# Swapping side chains on a nanobody against a Knr4/Smi1-like protein

The target is a Knr4/Smi1-like domain-containing protein from Pseudomonas.

Target sequence: MSMYLDYQNAKGKGSLIDRMIPISPNDEAAIRALYPAIPADYIDFLLTVGAGEIGDAAFELYSGPVEPEEIYGDSDGVENVLLIGDDLQGYNVGYDIDTWNVVEIDPTNRRTRKVASNFESFIRALVTTYS

Starting nanobody, numbered sequentially along the chain: QVQLVESGGGLVQAGGSLRLSCAASGFSLSSDSTRWYRQAPGKEREWVAAISGRDGTQYYADSVKGRFTISRDNAKNTVYLQMNSLKPEDTAVYYCNVLSQPRSSLAQPYWGQGTQVTVSA

All structures and binding effects described here are computed predictions, not laboratory measurements.

## CDR3 and its neighboring loops

The first variant combines p.Gly53Ser in CDR2 with p.Leu99Val, p.Ala107Pro and p.Gln108Ser in CDR3. In the starting binder, Gly53 hydrogen-bonds through its backbone to target Glu53, Leu99 rests on target Tyr62, Ala107 lies along target Ser63 and Gly64, and Gln108 has no steady partner.

The predicted effect is positive, and this variant becomes the incumbent, the design that further swaps build on. Val99 keeps its contact, while Ser53 and Ser108 only graze the target. Pro107 stays in place but gives up a backbone hydrogen bond to target Ser63. Proline may help by stiffening the loop, though no single swap can take the credit.

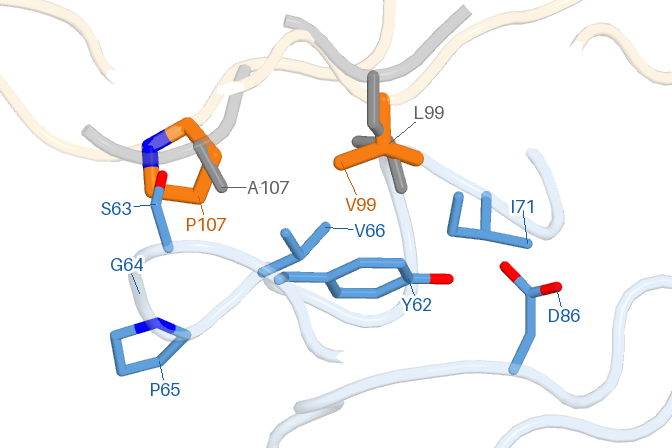
The p.Ala107Pro and p.Leu99Val swaps near target Tyr62, Ser63 and Gly64, with old side chains gray, new ones orange and target residues blue. In every panel, a dashed line is a polar contact in that particular model; a bond that most other predictions lack is treated as absent in the text.

Next come p.Arg35Tyr, p.Ser52Asp and p.Ser53Thr. Binder Arg35, in CDR1, forms salt bridges with target Glu60 and Asp86. Binder Ser52 hydrogen-bonds to target Glu53, and its neighbor Ser53 brushes target Arg19 and Glu53. The result is a large predicted loss, with no reliable placement of the binder. Removing a positive charge and adding a negative one probably suits this acidic surface poorly.

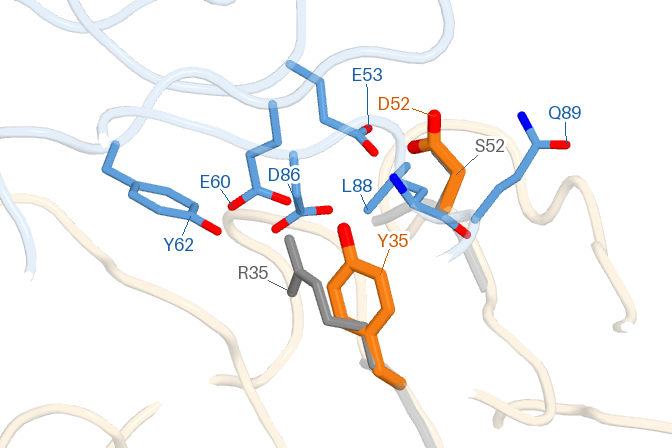
The p.Arg35Tyr and p.Ser52Asp swaps, overlaid on the incumbent's pose near target Glu53, Glu60 and Asp86.

Another variant carries p.Ser52Asn, p.Ser53Arg, p.Arg54Val and p.Pro109Asp. The serines sit by target Glu53, binder Arg54 pairs with target Asp56, and binder Pro109 lies against target Val66, Glu70 and Ile71. This set is predicted to be strongly deleterious. The complex is too uncertain to read contacts from, but crowding in CDR2 or a charge beside nonpolar target residues could contribute.

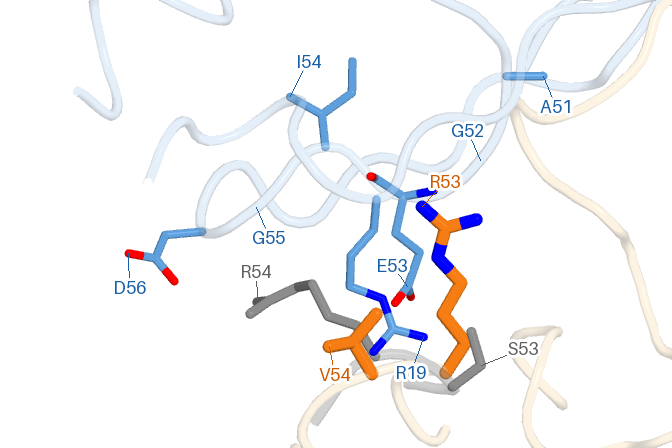
The p.Arg54Val and p.Ser53Arg swaps, placed on the incumbent's pose beside target Arg19, Glu53 and Asp56.

## Position 52 and the middle of CDR3

The swaps p.Ser52Tyr, p.Tyr59Gly and p.Ser104Met arrive together. Besides the serine bonded to target Glu53, they replace a tyrosine covering target Ala58, Leu88 and Gln89, and a serine skimming target Asp27. The predicted effect is negative.

Binder Tyr52 makes new hydrogen bonds to the target backbone at Ile54, Gly55 and Ala57. However, binder Gly59 hardly reaches the surface, and binder Trp47 loses target Leu88. The new bonds may not repay the lost packing around that leucine.

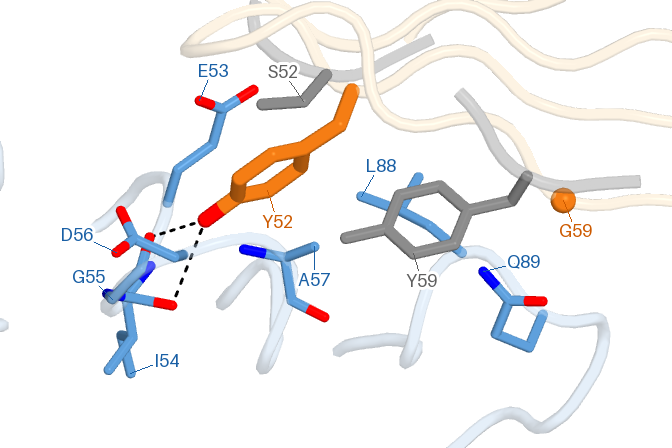
The p.Ser52Tyr and p.Tyr59Gly swaps with target Glu53 through Ala57, Leu88 and Gln89.

A different combination joins p.Ser52His to p.Pro102Gln, p.Ser104Tyr and p.Pro107Tyr. In the incumbent, Ser52 bonds to target Glu53, Pro102 and Ser104 make only glancing contact, and Pro107 sits on target Ser63 and Gly64. A large predicted loss follows.

In the binder, His52 keeps the glutamate bond, but Ser33 loses its own. Gln102 and Tyr104 find no steady partners, and Tyr107 moves to target Leu34. The larger side chains may disturb how the loops sit.

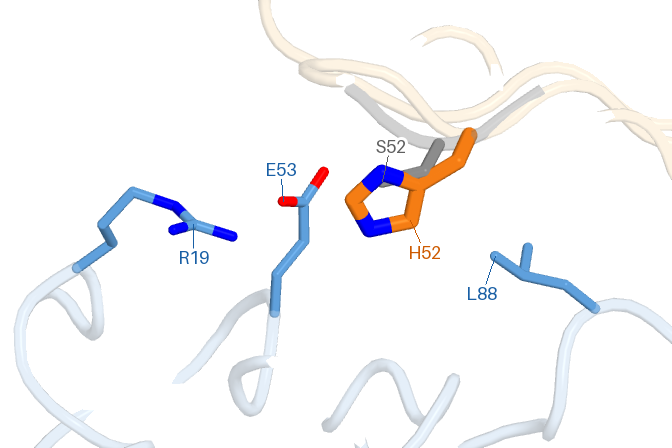
The p.Ser52His swap among target Arg19, Glu53 and Leu88.

## Around target Asp27 and Asp56

On its own, p.Ser104Asp changes the serine that skims target Asp27. It is predicted to be neutral and is not kept. Binder Asp104 hydrogen-bonds to target Ser24, touches target Asn26 and makes a backbone bond to Asp27. It also brings its negative charge near that aspartate, which may cancel the benefit.

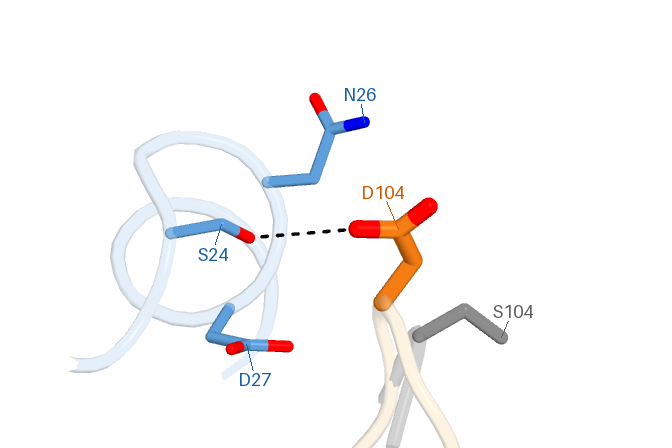
The p.Ser104Asp swap beside target Ser24, Asn26 and Asp27.

The single swap p.Asp55Ser replaces a binder acid lying close to target Asp56. Predicted binding is essentially unchanged, so the incumbent stays. Ser55 now hydrogen-bonds to that aspartate, but binder Ser33 and Ser52 lose their bonds to target Glu53. Relief in one place seems to be paid for in another.

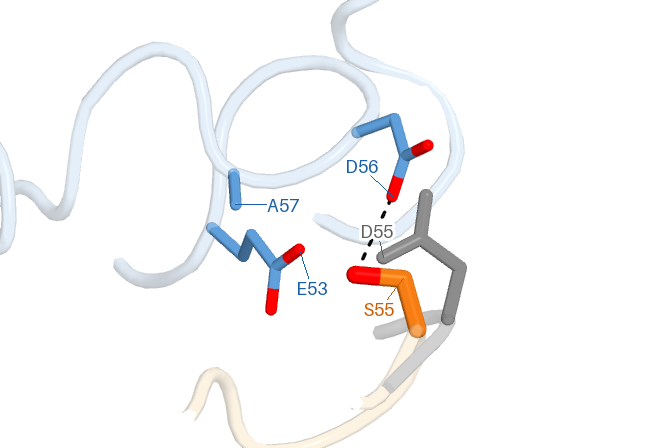
The p.Asp55Ser swap with target Glu53, Asp56 and Ala57.

Then p.Ser104Asp returns alongside p.Pro102Val and p.Arg103Gly. The outgoing residues make only light contact, around target Ile21, Asp27 and Ser63. The combination is predicted to be beneficial, and all three swaps enter the incumbent.

None of the new residues engages the target firmly. Instead, binder Gln101 gains hydrogen bonds to target Asp27 and Ser63. Since Asp104 alone makes little difference, replacing proline or introducing glycine probably matters, perhaps by letting the loop present Gln101 better.

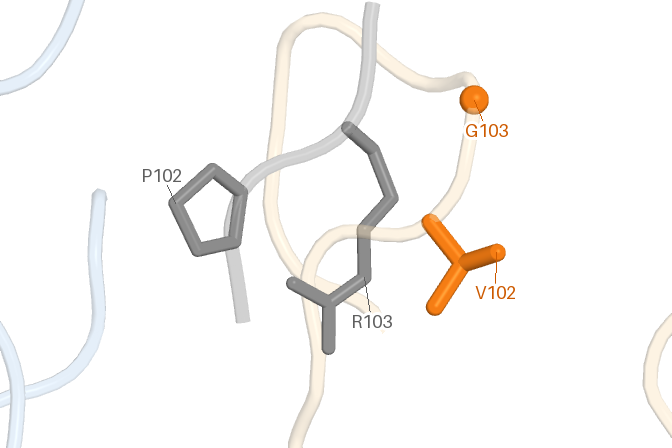
The p.Arg103Gly and p.Pro102Val swaps, with the earlier binder overlaid on the new pose and no target residue near enough to draw.

## The Glu60 and Asp86 patch and its surroundings

The next variant makes p.Arg35Lys, p.Gln101Asp, p.Pro107Ile and p.Pro109Leu. Binder Arg35 pairs with target Glu60 and Asp86, Gln101 holds its newly formed bonds, and the prolines cover target Ser63, Gly64, Val66, Glu70 and Ile71. The predicted effect is strongly negative.

Binder Lys35 preserves the salt bridges, and Ile107 and Leu109 still touch the target. Binder Asp101, however, loses the hydrogen bonds to target Asp27 and Ser63. A short acid is plausibly a poor partner for another acid, but the other swaps may share the blame.

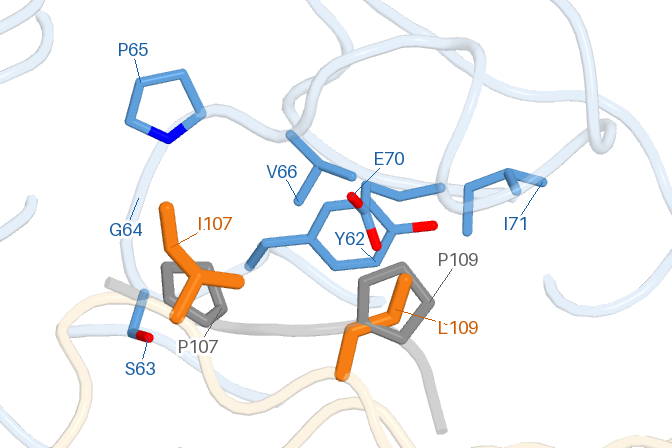
The p.Pro107Ile and p.Pro109Leu swaps along target Gly64, Pro65, Val66, Glu70 and Ile71.

With p.Arg35Tyr alone, only the binder's salt-bridging partner for target Glu60 and Asp86 changes. This swap is predicted to be deleterious. The tyrosine hydrogen-bonds to target Asp86 and leans on target Leu88, but a neutral hydroxyl apparently cannot stand in for a positive charge between acids.

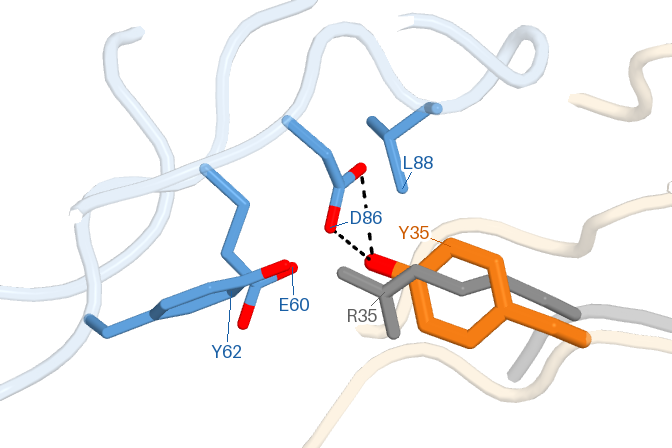
The p.Arg35Tyr swap facing target Glu60, Tyr62, Asp86 and Leu88.

## CDR2, from target Arg19 to Leu88

The swap p.Arg54Gly removes a long side chain that runs past target Arg19, Glu53 and Gly55 to pair with target Asp56. The predicted effect is neutral, and the incumbent keeps its arginine. Glycine retains only a backbone hydrogen bond to target Glu53. The salt bridge seems to add little, possibly because nearby target Arg19 makes a positive charge less welcome.

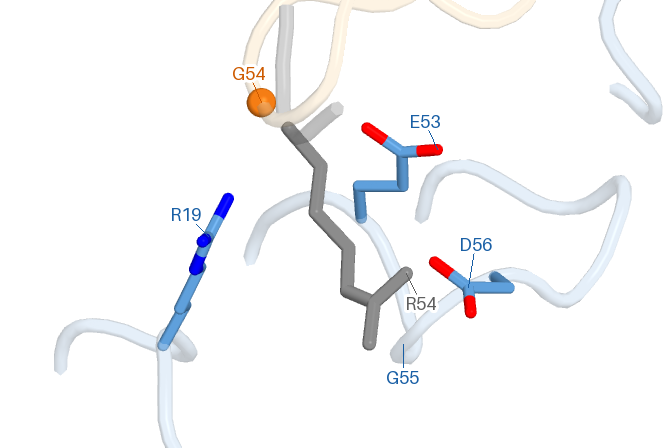
The p.Arg54Gly swap near target Arg19, Glu53, Gly55 and Asp56.

That arginine changes again in a variant with p.Ala50Tyr, p.Arg54His and p.Tyr59Trp. Binder Ala50 and Tyr59 touch target Leu88, with the tyrosine also reaching target Ala58 and Gln89. Here the predicted loss is large.

Binder Tyr50 hydrogen-bonds to target Glu53, and His54 stays against target Arg19 and Glu53. Yet binder Trp59 and Ser33 lose touch with target Leu88, and Ser33 also loses its bond to target Glu60. Extra bulk around the leucine is a plausible cause.

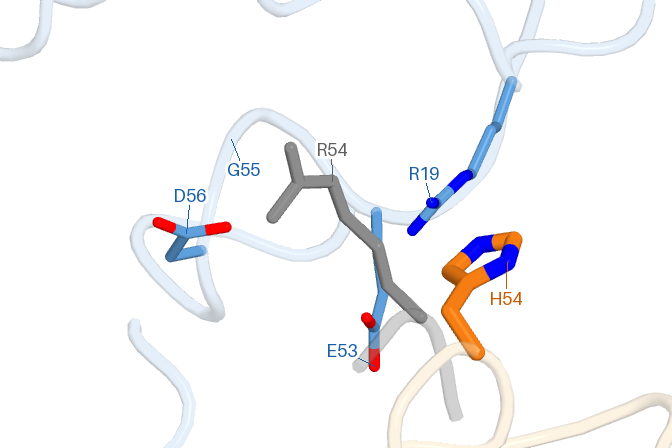
The p.Arg54His swap beside target Arg19, Glu53, Gly55 and Asp56.

By itself, p.Ala50Met lengthens the small side chain resting on target Leu88. It is predicted to be strongly deleterious. Methionine reaches target Glu53 as well as Leu88, but binder Ser33 comes off the leucine and binder Arg54 loses its backbone bond to the glutamate. The space probably fits little more than a methyl group, so a longer side chain displaces its neighbors.

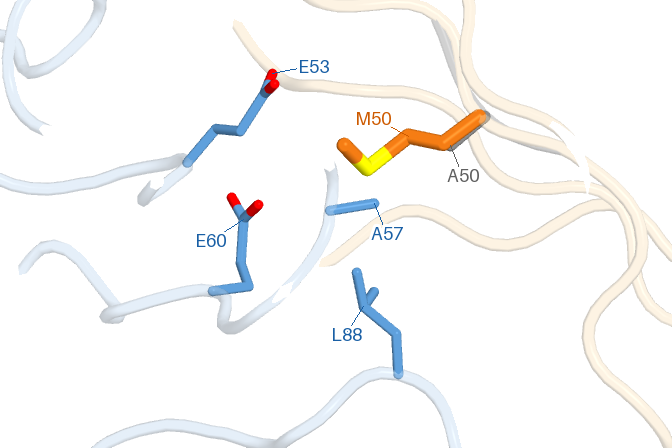
The p.Ala50Met swap near target Glu53, Glu60 and Leu88, with the earlier binder overlaid on the new pose.

## Around target Glu70 and Glu53

In CDR3, p.Pro109Ala replaces the ring lying against target Val66, Glu70 and Ile71. The outcome is a predicted gain, and Ala109 joins the incumbent. Its contact narrows to target Glu70 but now includes a backbone hydrogen bond. Proline lacks the backbone NH that alanine can donate, which likely explains the benefit.

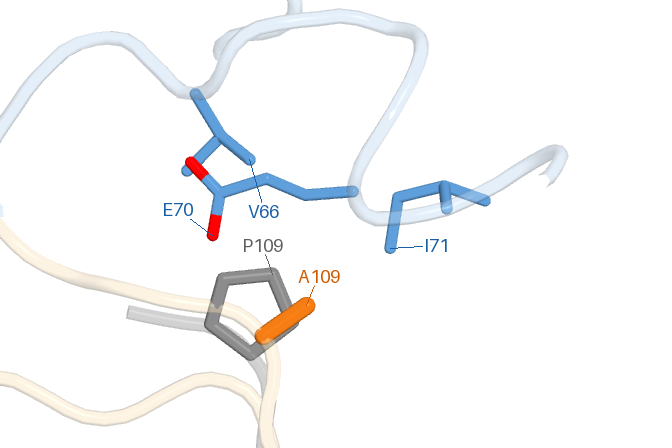
The p.Pro109Ala swap against target Val66, Glu70 and Ile71.

The following variant brings p.Ser33Gly, p.Ser52Leu, p.Ser53Lys and p.Ala109Gly. In this incumbent, each of those serines hydrogen-bonds to target Glu53, Ser33 also bonds to target Glu60, and Ala109 holds target Glu70. The predicted effect is sharply negative.

Binder Lys53 and Gly109 keep their backbone bonds, and Leu52 touches target Glu53 and Leu88, while Gly33 makes scant contact. The serines' side-chain hydrogen bonds are gone, which may leave the glutamates partly buried with too few polar partners.

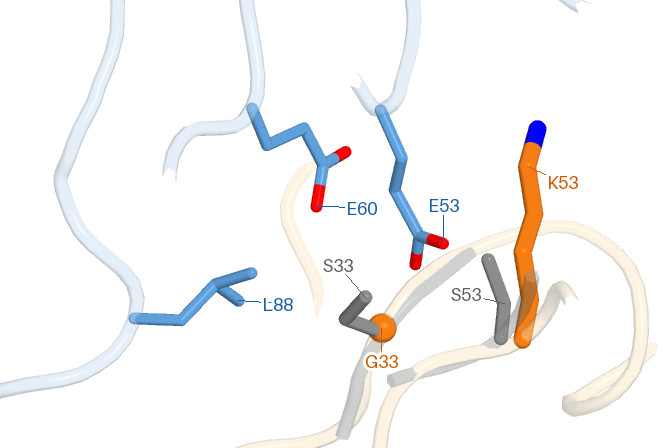
The p.Ser33Gly and p.Ser53Lys swaps with target Glu53, Glu60 and Leu88.

The swap p.Arg54Lys alters the binder residue that pairs with target Asp56 and bonds to the backbone of target Gly55. It is predicted to be neutral and is not carried forward. Lysine loses those interactions but still touches target Arg19 and keeps the backbone bond to target Glu53. As with glycine, the arginine side chain looks dispensable.

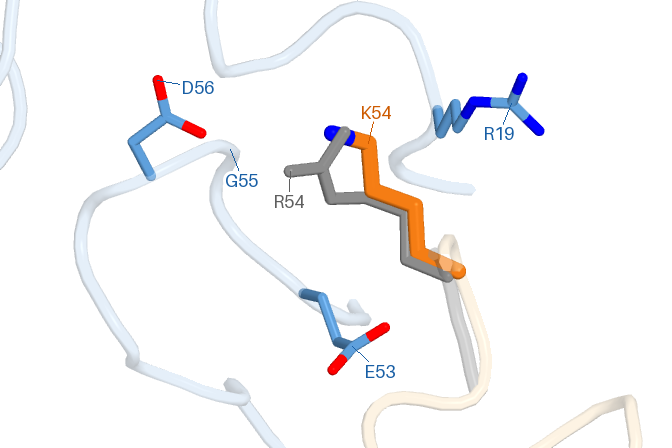
The p.Arg54Lys swap alongside target Arg19, Glu53, Gly55 and Asp56.

## Across the three loops

One variant spreads p.Ser33Arg, p.Ala50Gln, p.Tyr59Trp and p.Pro107Leu over the binder. Ser33 bonds to target Glu53 and Glu60, Ala50 and Tyr59 meet target Leu88, and Pro107 covers target Ser63, Gly64 and Val66. Together the swaps give a large predicted loss, and no dependable binding arrangement emerges. Every replacement is bigger, so crowding is plausible, though there are no trustworthy contacts to confirm it.

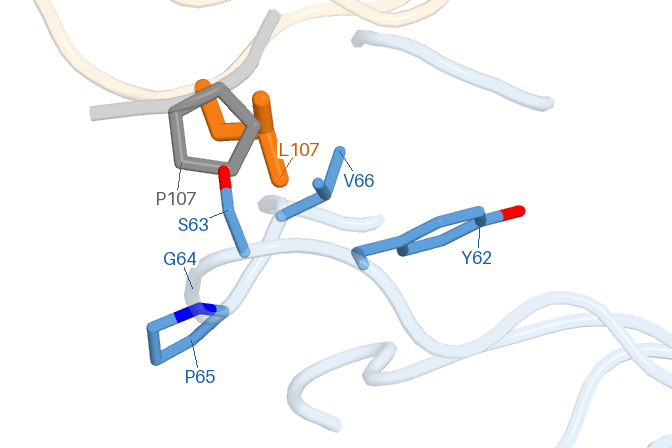
The p.Pro107Leu swap beside target Tyr62 through Val66.

Another combines p.Asp32Tyr, p.Arg35Pro, p.Tyr59His and p.Gln101Glu. Binder Asp32 sits near the like charge of target Glu60, and Arg35 bridges target Glu60 and Asp86. Binder Tyr59 covers target Leu88 and Gln89, while Gln101 bonds to target Asp27 and Ser63.

The set is predicted to be highly deleterious, and the binder's position cannot be established. Losing the charge at position 35 is a likely contributor, and proline could also distort the strand there.

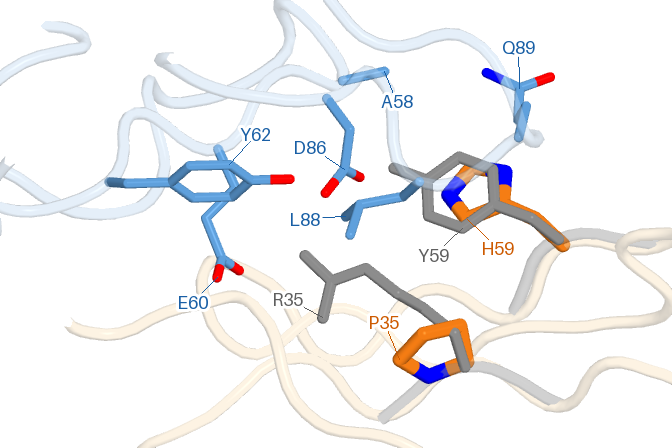
The p.Tyr59His and p.Arg35Pro swaps, overlaid on the incumbent's pose near target Glu60, Asp86, Leu88 and Gln89.

## The whole interface

The best design carries p.Gly53Ser, p.Leu99Val, p.Pro102Val, p.Arg103Gly, p.Ser104Asp, p.Ala107Pro, p.Gln108Ser and p.Pro109Ala, which amount to a large predicted gain over the start.

Final sequence: QVQLVESGGGLVQAGGSLRLSCAASGFSLSSDSTRWYRQAPGKEREWVAAISSRDGTQYYADSVKGRFTISRDNAKNTVYLQMNSLKPEDTAVYYCNVVSQVGDSLPSAYWGQGTQVTVSA

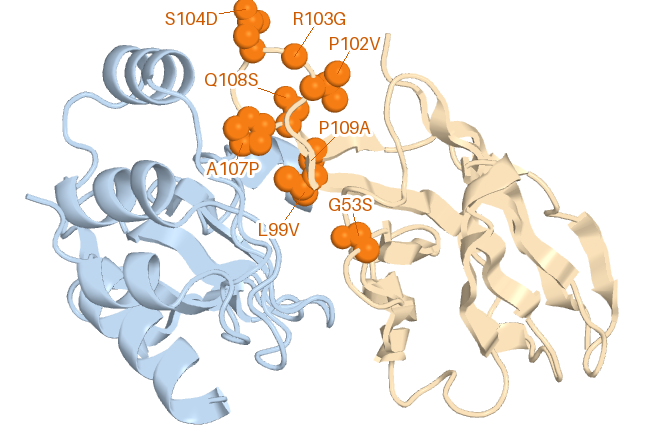
The final complex, with the target pale blue, the binder pale orange and side chains that differ from the start as orange spheres.

The predictions favor a binder that meets the target's acids with a well-placed positive charge and small hydrogen-bond donors. In the binder, that means Arg35 facing target Glu60 and Asp86, and serines at 33, 52 and 53 around target Glu53, although the evidence for the serines comes from combined swaps. Around target Leu88, they favor a small residue at binder position 50, accompanied by the aromatic Trp47 and Tyr59.

In CDR3, the favored arrangement has Val99 on target Tyr62, Gln101 bonding to target Asp27 and Ser63, Pro107 over target Gly64, and Ala109 offering its backbone to target Glu70. Binder Glu44, Trp47, Leu106 and Trp111 contact the target too, but are never varied, so their worth is untested. Binder positions 54, 55 and 104 tolerate the single swaps tried.

The changes to avoid, according to the predictions, are removing the charge at 35, adding bulk at 50, and combinations that replace Ser52 or Tyr59 or put an acid at 101. At these positions, keeping the size and charge matched to the target appears to matter more than reaching for extra contacts.